# Fitting a nanobody to D-alanyl-D-alanine dipeptidase

The surface this nanobody covers on an actinomycete D-alanyl-D-alanine dipeptidase has a varied chemistry: a patch of tryptophan, methionine and valine, a neighbouring stretch of charged loops, and a region near the N-terminus.

Target sequence: MTRIAHVPIRESGEELLDVAVSSPVAVAVPTLLRRGVVDRLVVAQSMLPRDVRLLVVDGYRPGDPDGPDADPSHPTGGAVDLMLSVGGAVDLPVPAGGLAATLPRCCADTSPVPAPPTARLMVTALTAAGLVNSPTRWWHWSYGDRFWAFASGAPHARYGPVPPTR

Starting nanobody: QVQLVETGGGLVQAGGSLRLSCAASGNISRFDAIGWYRQAPGKQRELVAAIFRTGVTGYADSVQGRFTISRDNAKNAVYLQMNSLTPEDTAVYFCNAVRANAEDPGGDIEYWGQGTQVTVSS

Predicted complex (target, then binder):
């Protein structure tokens, strides 16, 4: 998807929120996300069975604009890395293949191995809440960043990079 | 560009332990996730354990409580400690790493090692 970098940004000005302070969403590590992402995670969590919890494993990271391999998504606060917790245990809802393998999508499942039921729940809830999944990183979900705008057909991203403090 | 090399495989008796190492030629702190996969004869490759940039780990149900993934950023290495091994754990074990593509977030860069054989005798 070589055209994602050309998506224009119309910065919303939303703050980075501490997920554990601002919501009931479980975090594995201290994590900051844009308000729009936090709100959507809360919606997605409400759609899951009581014993199935979203678990945030990463979110905002300050970008290094001068460093190699700059991350285009996490520096915006619009991208979140998620696992599931089922009955208090962390779950790996991945099919066979590498870590770049995708979770099943709502309309077609072309995987030769059926996705676990928890993977379907995760995909259904997060998609219904308005997040989009990376085609190659099953844990990576976006709202408001360039990837989300491109995948959803929005005319611009809502979130640009947030500089580190100072 | 980044090379991953697995070591530590071998033959072990059931109930025994092994520690696998995955040495990276580049800075492992740049990877979004690093994982161990295994492939037994006649079976599909399966994810066994993963460690994320933040240090959060996850495990397949079949190894939960017996295997531990860890990393040492100073040594550019990731480890898989395997305890209470059974013959069902016999497989070639592969190290895998993924990092984001700065120019195309949907086109991640994935690296694989050559694999190391683990054989658990009964």
């Amino acid at each position: 998807m070589t055209r994602i970098a050309h998506v224009p940004i119309r910065e919303s000005g939303e703050e980075l929120l501490d997920v554990a302070v601002s919501s009931p969403v479980a975090v594995a590590v201290p994590t900051l996300l844009r308000r729009g992402v936090v709100d959507r995670l809360v919606v997605a969590q409400s759609m899951l069975p009581r014993d199935v919890r979203l678990l945030v494993v990463d979110g905002y990271r300050p970008g290094d604009p001068d460093g190699p391999d700059a991350d285009p998504s996490h520096p915006t606060g619009g991208a979140v890395d998620l696992m599931l917790s089922v009955g208090g245990a962390v779950d790996l809802p991945v099919p066979a293949g590498g870590l770049a393998a995708t979770l099943p999508r709502c309309c077609a499942d072309t995987s030769p191995v059926p996705a676990p039921p928890t993977a379907r729940l995760m995909v259904t809830a997060l998609t219904a809440a308005g997040l989009v999944n990376s085609p190659t990183r099953w844990w990576h979900w976006s709202y408001g960043d360039r990837f989300w705008a491109f995948a959803s057909g929005a005319p611009h991203a809502r979130y640009g990079p947030v500089p580190p403090t100072r | 560009q980044v090379q991953l090399v697995e070591t530590g495989g071998g033959l072990v008796q059931a109930g025994g332990s092994l520690r696998l190492s995955c040495a990276a030629s580049g800075n492992i702190s740049r990877f979004d996730a690093i994982g161990w996969y295994r492939q037994a004869p006649g079976k599909q490759r399966e994810l066994v354990a993963a460690i994320f940039r933040t240090g959060v780990t996850g495990y397949a149900d079949s190894v939960q409580g017996r295997f531990t993934i860890s990393r040492d950023n100073a040594k550019n290495a990731v480890y898989l400690q395997m305890n209470s091994l059974t013959p069902e754990d016999t497989a070639v074990y592969f190290c895998n790493a993924v990092r984001a593509n700065a120019e195309d977030p949907g086109g991640d860069i994935e690296y694989w090692g050559q694999g190391t054989q683990v054989t658990v005798s009964s």

Every structure and outcome here is computed, not measured. Residues are numbered sequentially along each chain, without an antibody numbering scheme. Each round makes paired substitutions in the nanobody and compares the variant with the current lead, initially the starting design.

## Around the CDR loops

Round 1 pairs p.Ile34Leu with p.Glu110Gly, and the predicted outcome is no real change in binding. In CDR1, position 34 gives up a faint touch on target Leu99. In CDR3, glycine cannot make Glu110's hydrogen bond to the backbone of target Ala100, and some framework contacts also disappear. These interactions seem dispensable, and the starting design stays.

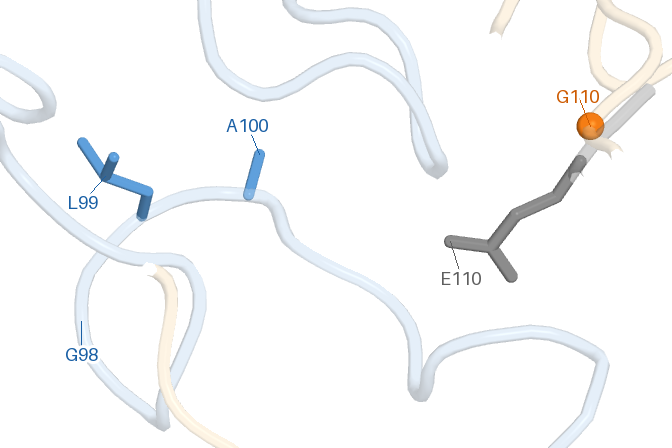
The p.Glu110Gly site beside target Gly98, Leu99 and Ala100, with the old side chain gray, the new residue orange and the target blue. Throughout, dashed lines are the polar contacts of just the one model drawn; the text goes by what most predictions agree on, which may be fewer bonds.

In round 2, the modelled grip of the p.Phe52Met and p.Tyr59Leu variant neither tightens nor loosens. CDR2's Phe52 rests against target Val57, Met83, Trp138 and Trp139, while methionine keeps only Met83 and Trp139. Its long, flexible chain may be a passable stand-in for the ring. Position 59 stays peripheral, and the lead is unchanged.

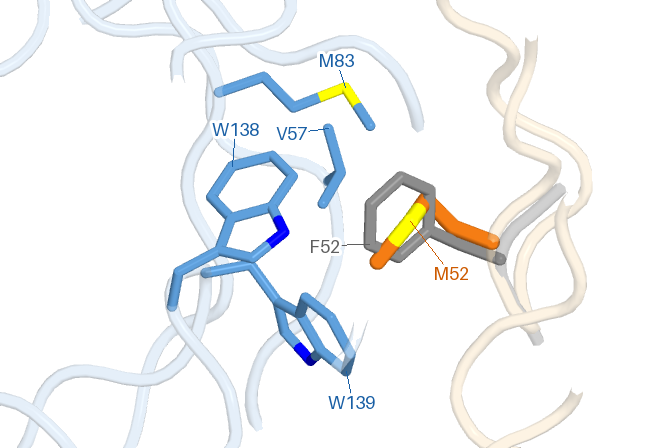
The p.Phe52Met substitution among target Val57, Met83, Trp138 and Trp139.

Round 3 brings p.Ala33Met and p.Pro105Leu, and predicted binding improves. CDR1's Met33 meets target Trp139, as alanine did. In CDR3, Pro105 reached only target Ile4, but leucine adds Phe147 and Phe150, plausibly burying more oily surface. The nanobody also repositions, and its Tyr37 loses hydrogen bonds to the target backbone. The pair shares the credit and becomes the current lead.

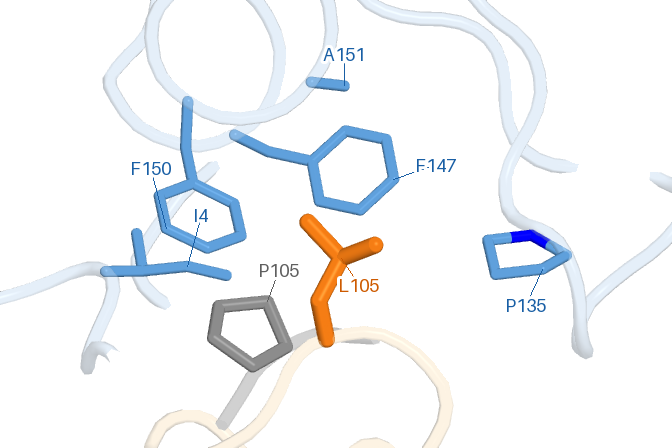
The p.Pro105Leu substitution near target Ile4, Phe147 and Phe150, with the old binder overlaid on the new pose.

## CDR2 and the surface around target Val57

The short version for round 4, p.Phe52Val with p.Thr57Ser: likely worse binding. Valine keeps target Val57 but loses Met83 and both tryptophans, probably because it is too short to span the patch. Nanobody position 57 only brushes target Met83 and Val90 either way. The pair is dropped.

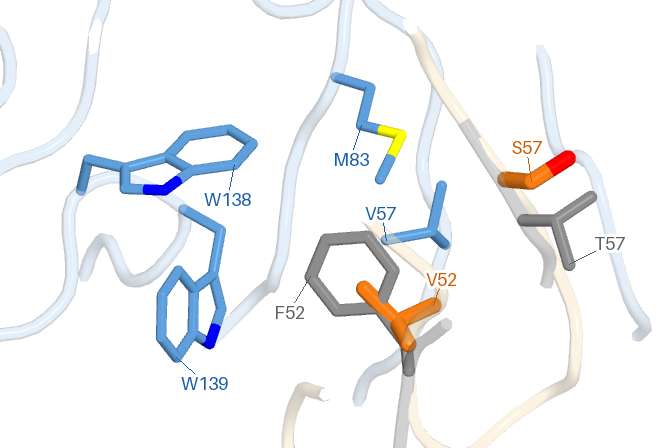
The p.Phe52Val and p.Thr57Ser substitutions near target Val57, Met83, Trp138 and Trp139.

If we introduce p.Val56Arg and p.Asp104Tyr in round 5, we see much looser predicted binding. Arg56 keeps valine's contacts with target Ala28 and Val57 and adds Met83, while CDR3's Tyr104 settles against target Met1, which aspartate only grazed. The nanobody moves, perhaps because a long, charged chain fits poorly on this nonpolar surface. Neither substitution is kept.

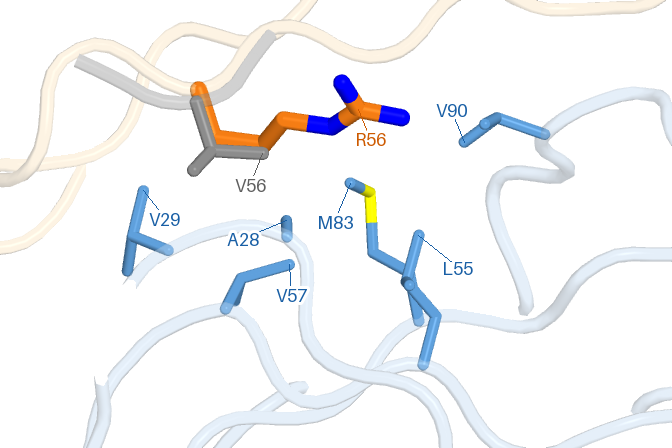
The p.Val56Arg substitution near target Ala28, Val57 and Met83.

Round 6's p.Phe52Leu and p.Arg53Lys appear strongly detrimental to predicted binding. Leucine loses target Trp138. Lysine gives up arginine's packing against target Arg61 but remains a positive charge close to it. Since methionine at 52 was tolerated with less contact, repulsion without compensating packing may contribute, though the pairing leaves this open. The current lead stands.

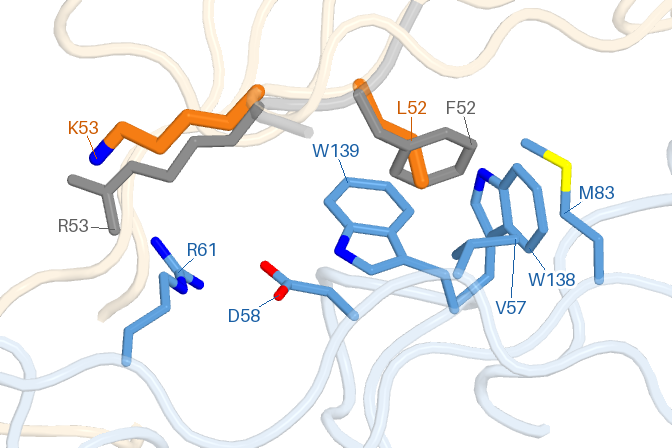
The p.Phe52Leu and p.Arg53Lys substitutions near target Arg61, Met83, Trp138 and Trp139.

The predicted outcome of round 7, p.Val56Leu with p.Leu105Ile, is a loss of binding. Leu56 extends to target Leu55 and Met83. Ile105 keeps leucine's partners, adds target Pro135 and forms a backbone hydrogen bond with target Thr2. These added contacts do not explain the loss, although crowding at 56 is possible. The variant is set aside.

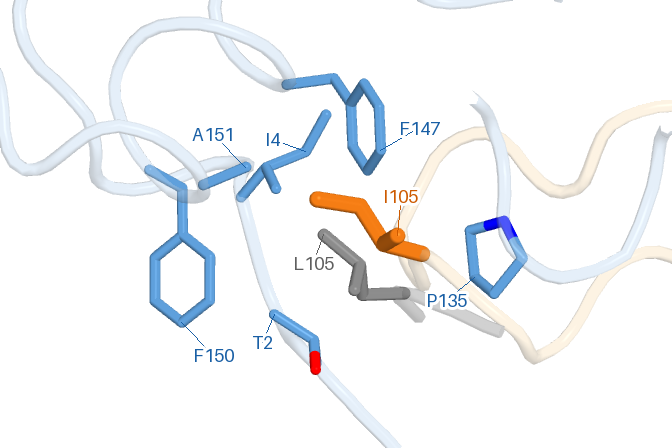
The p.Leu105Ile substitution among target Thr2, Ile4, Pro135, Phe147 and Phe150.

With p.Val56Ala and p.Arg99Tyr in round 8, the computed grip neither tightens nor loosens. Alanine releases target Ala28 but keeps Val57. In CDR3, tyrosine trades Arg99's salt bridge to target Asp69 for a glancing touch on Pro68. Neither lost contact looks essential, and position 56 seems to accept shrinking more readily than growth. The lead remains.

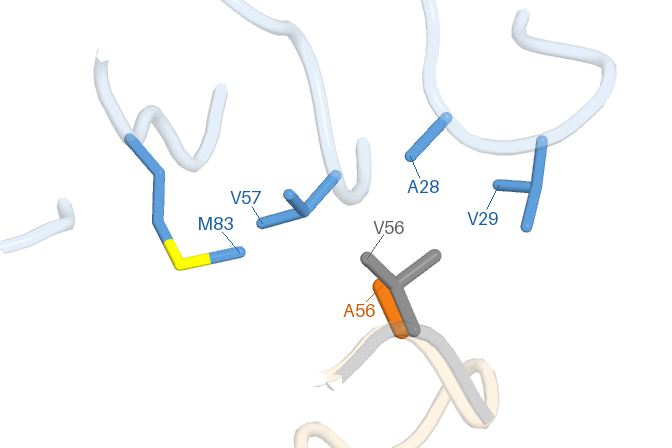
The p.Val56Ala substitution beside target Ala28, Val29, Val57 and Met83.

Predicted binding with p.Thr54Val and p.Gly58Gln, in round 9, worsens. Valine resembles threonine in shape but lacks its hydroxyl. It keeps target Val29 while losing Asp58 and the hydrogen bond to Val57's backbone. Gln58 presses against target Met83 and Leu92, which glycine hardly reached, and the nanobody sits differently. Lost polarity or added bulk could be responsible, and both substitutions are discarded.

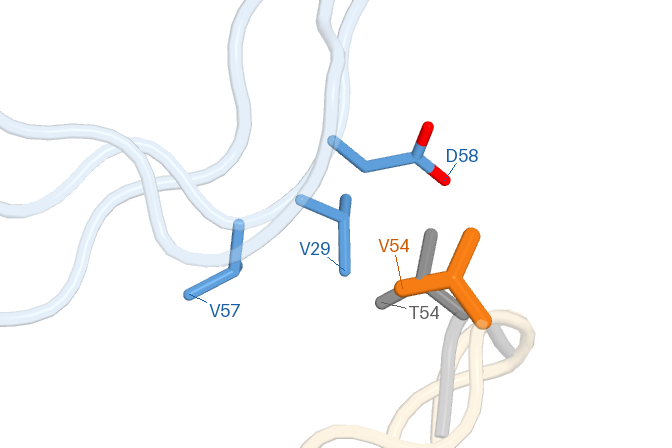
The p.Thr54Val substitution beside target Val29, Val57 and Asp58.

The short version for round 10, p.Phe52Val with p.Glu103Asp: likely worse binding. Valine again holds only target Val57, while CDR3 position 103 stays loosely beside the target's N-terminus. The same decline with a different partner points toward valine as the cause. The pair is not kept.

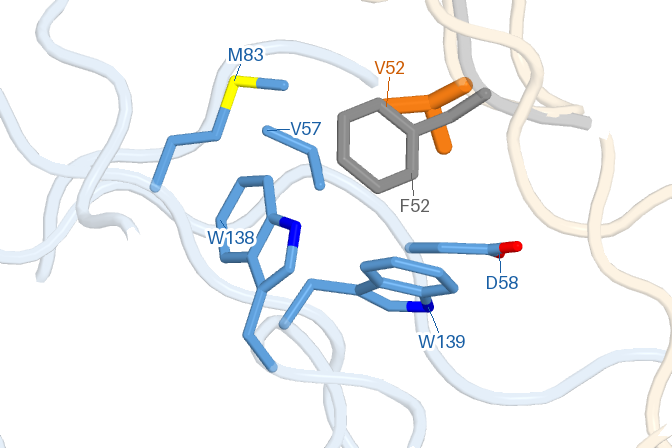
The p.Phe52Val substitution near target Val57, Met83, Trp138 and Trp139.

If we introduce p.Asp32Leu and p.Val56Phe in round 11, the models show far looser binding. In CDR1, Leu32 lies against target Arg137 but forfeits aspartate's salt bridge to Arg61. Phe56 spreads onto target Leu55, Met83 and Val90, while the nanobody shifts and its Phe52 loses target Val57. Both the missing charge and crowding are plausible causes. The lead is retained.

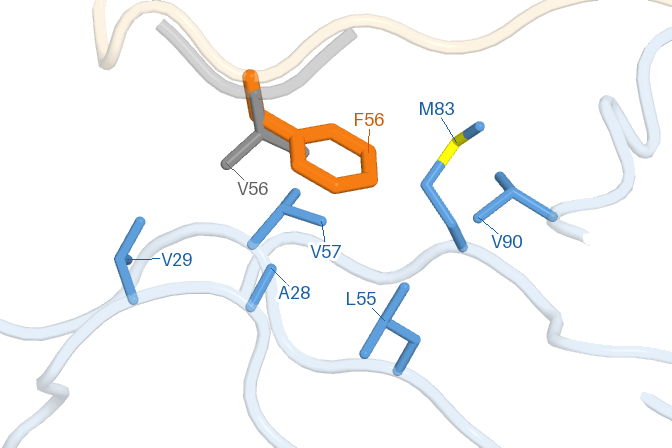
The p.Val56Phe substitution among target Ala28, Leu55, Val57, Met83 and Val90.

## The target's phenylalanines and charged residues

Round 12's p.Ala102Glu and p.Leu105Phe appear inconsequential for predicted binding. CDR3's Glu102 gains a salt bridge to target Arg137 but approaches the like-charged Asp71, so the effects may cancel. Phe105 keeps leucine's partners and adds target Pro135, Ala151 and a backbone hydrogen bond to Thr2, without evident benefit. The current lead stays.

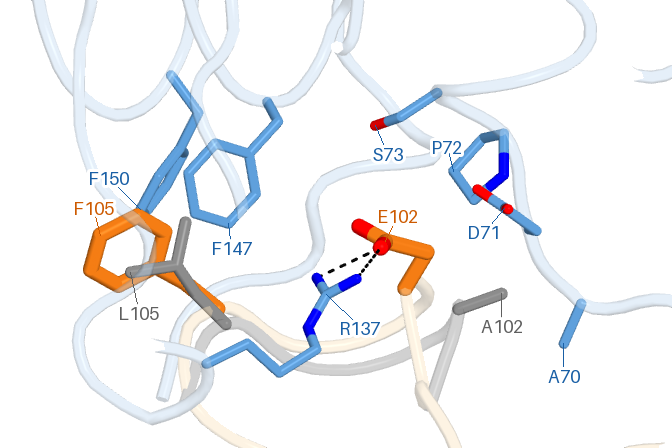
The p.Leu105Phe and p.Ala102Glu substitutions near target Asp71, Arg137, Phe147 and Phe150.

The predicted outcome of p.Arg99Lys with p.Gly106Leu, in round 13, is a gain in binding. Lysine preserves the salt bridge to target Asp69. CDR3's Gly106 only skimmed target Pro135 and Thr136, whereas leucine nestles against Thr2, Pro135, Phe147 and Phe150. That hydrophobic contact is the likelier contributor, though it is not tested alone. The pair carries forward, despite the nanobody's Asp108 losing its salt bridge to target Arg137.

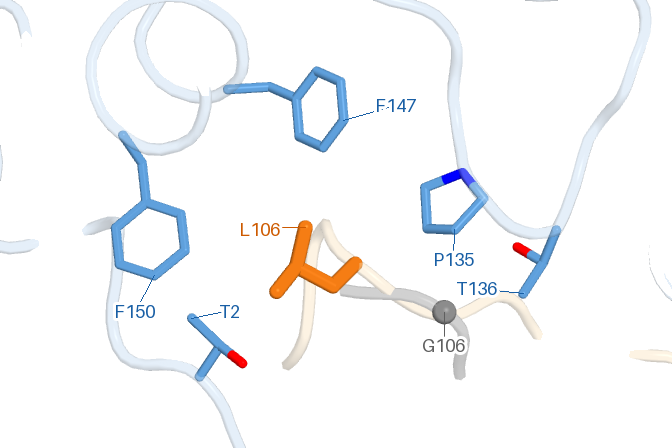
The p.Gly106Leu substitution among target Thr2, Pro135, Phe147 and Phe150.

In round 14, the modelled grip of the p.Thr54Arg and p.Val98Thr variant tightens. Arg54 keeps target Val29 and Asp58, swaps the hydrogen bond to Val57's backbone for one to Pro30's, and forms a salt bridge with Asp58 as the nanobody's Arg53 loses its own. CDR3's Thr98 meets target Arg137 and Trp139, just as valine did. Arginine may suit this acidic spot with its accessible backbone, but the gain belongs to the pair, which becomes the current lead.

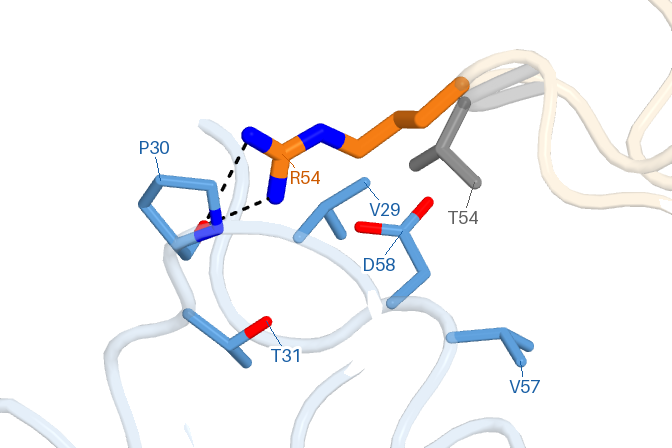
The p.Thr54Arg substitution beside target Val29, Pro30, Val57 and Asp58.

Predicted binding with p.Met33Lys and p.Leu106Met, in round 15, holds. Lysine lies against target Trp139 as methionine did, presumably using its hydrocarbon stem. Met106 keeps all of leucine's partners, suggesting that either nonpolar chain serves. Neither substitution is adopted.

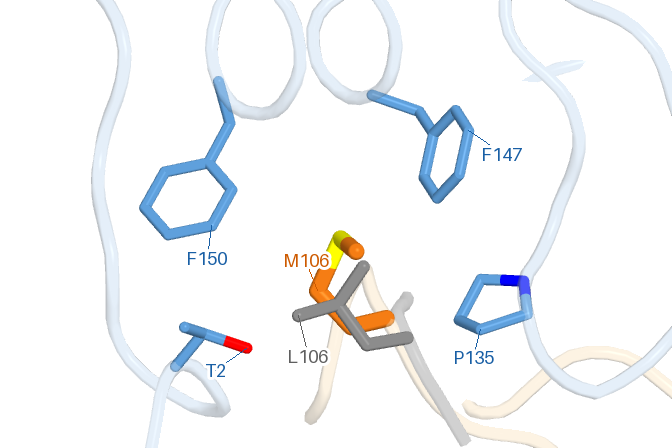
The p.Leu106Met substitution among target Thr2, Pro135, Phe147 and Phe150.

## The whole interface

The best design comes from round 14 and carries p.Ala33Met, p.Thr54Arg, p.Val98Thr, p.Arg99Lys, p.Pro105Leu and p.Gly106Leu. It is predicted to bind far better than the start, with a confidently modelled interface.

Final nanobody: QVQLVETGGGLVQAGGSLRLSCAASGNISRFDMIGWYRQAPGKQRELVAAIFRRGVTGYADSVQGRFTISRDNAKNAVYLQMNSLTPEDTAVYFCNATKANAEDLLGDIEYWGQGTQVTVSS

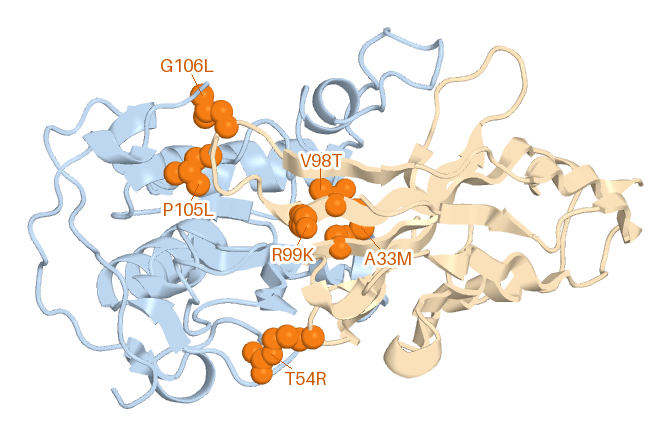
The final complex, with the target pale blue, the nanobody pale orange and side chains that differ from the start as orange spheres.

The predictions favor covering two hydrophobic areas of this target. Its Val57, Met83, Trp138 and Trp139 suit phenylalanine at nanobody position 52, with methionine tolerated and Met33 alongside. Its N-terminus and nearby phenylalanines suit leucines at 105 and 106. In the final model, Leu106 covers target Phe147 and Phe150, while Leu105 meets Ile4 and Pro72.

Around these areas, the models favor complementary charges: nanobody Asp32 opposite target Arg61, Arg54 opposite Asp58 and, less critically, Lys99 opposite Asp69. They argue for keeping the nanobody's Arg53 and against valine at 52 or 54, leucine at 52, and anything larger than valine at 56. Because every substitution comes with a partner, these preferences are inferences, and extra contacts alone are no assurance of better predicted binding.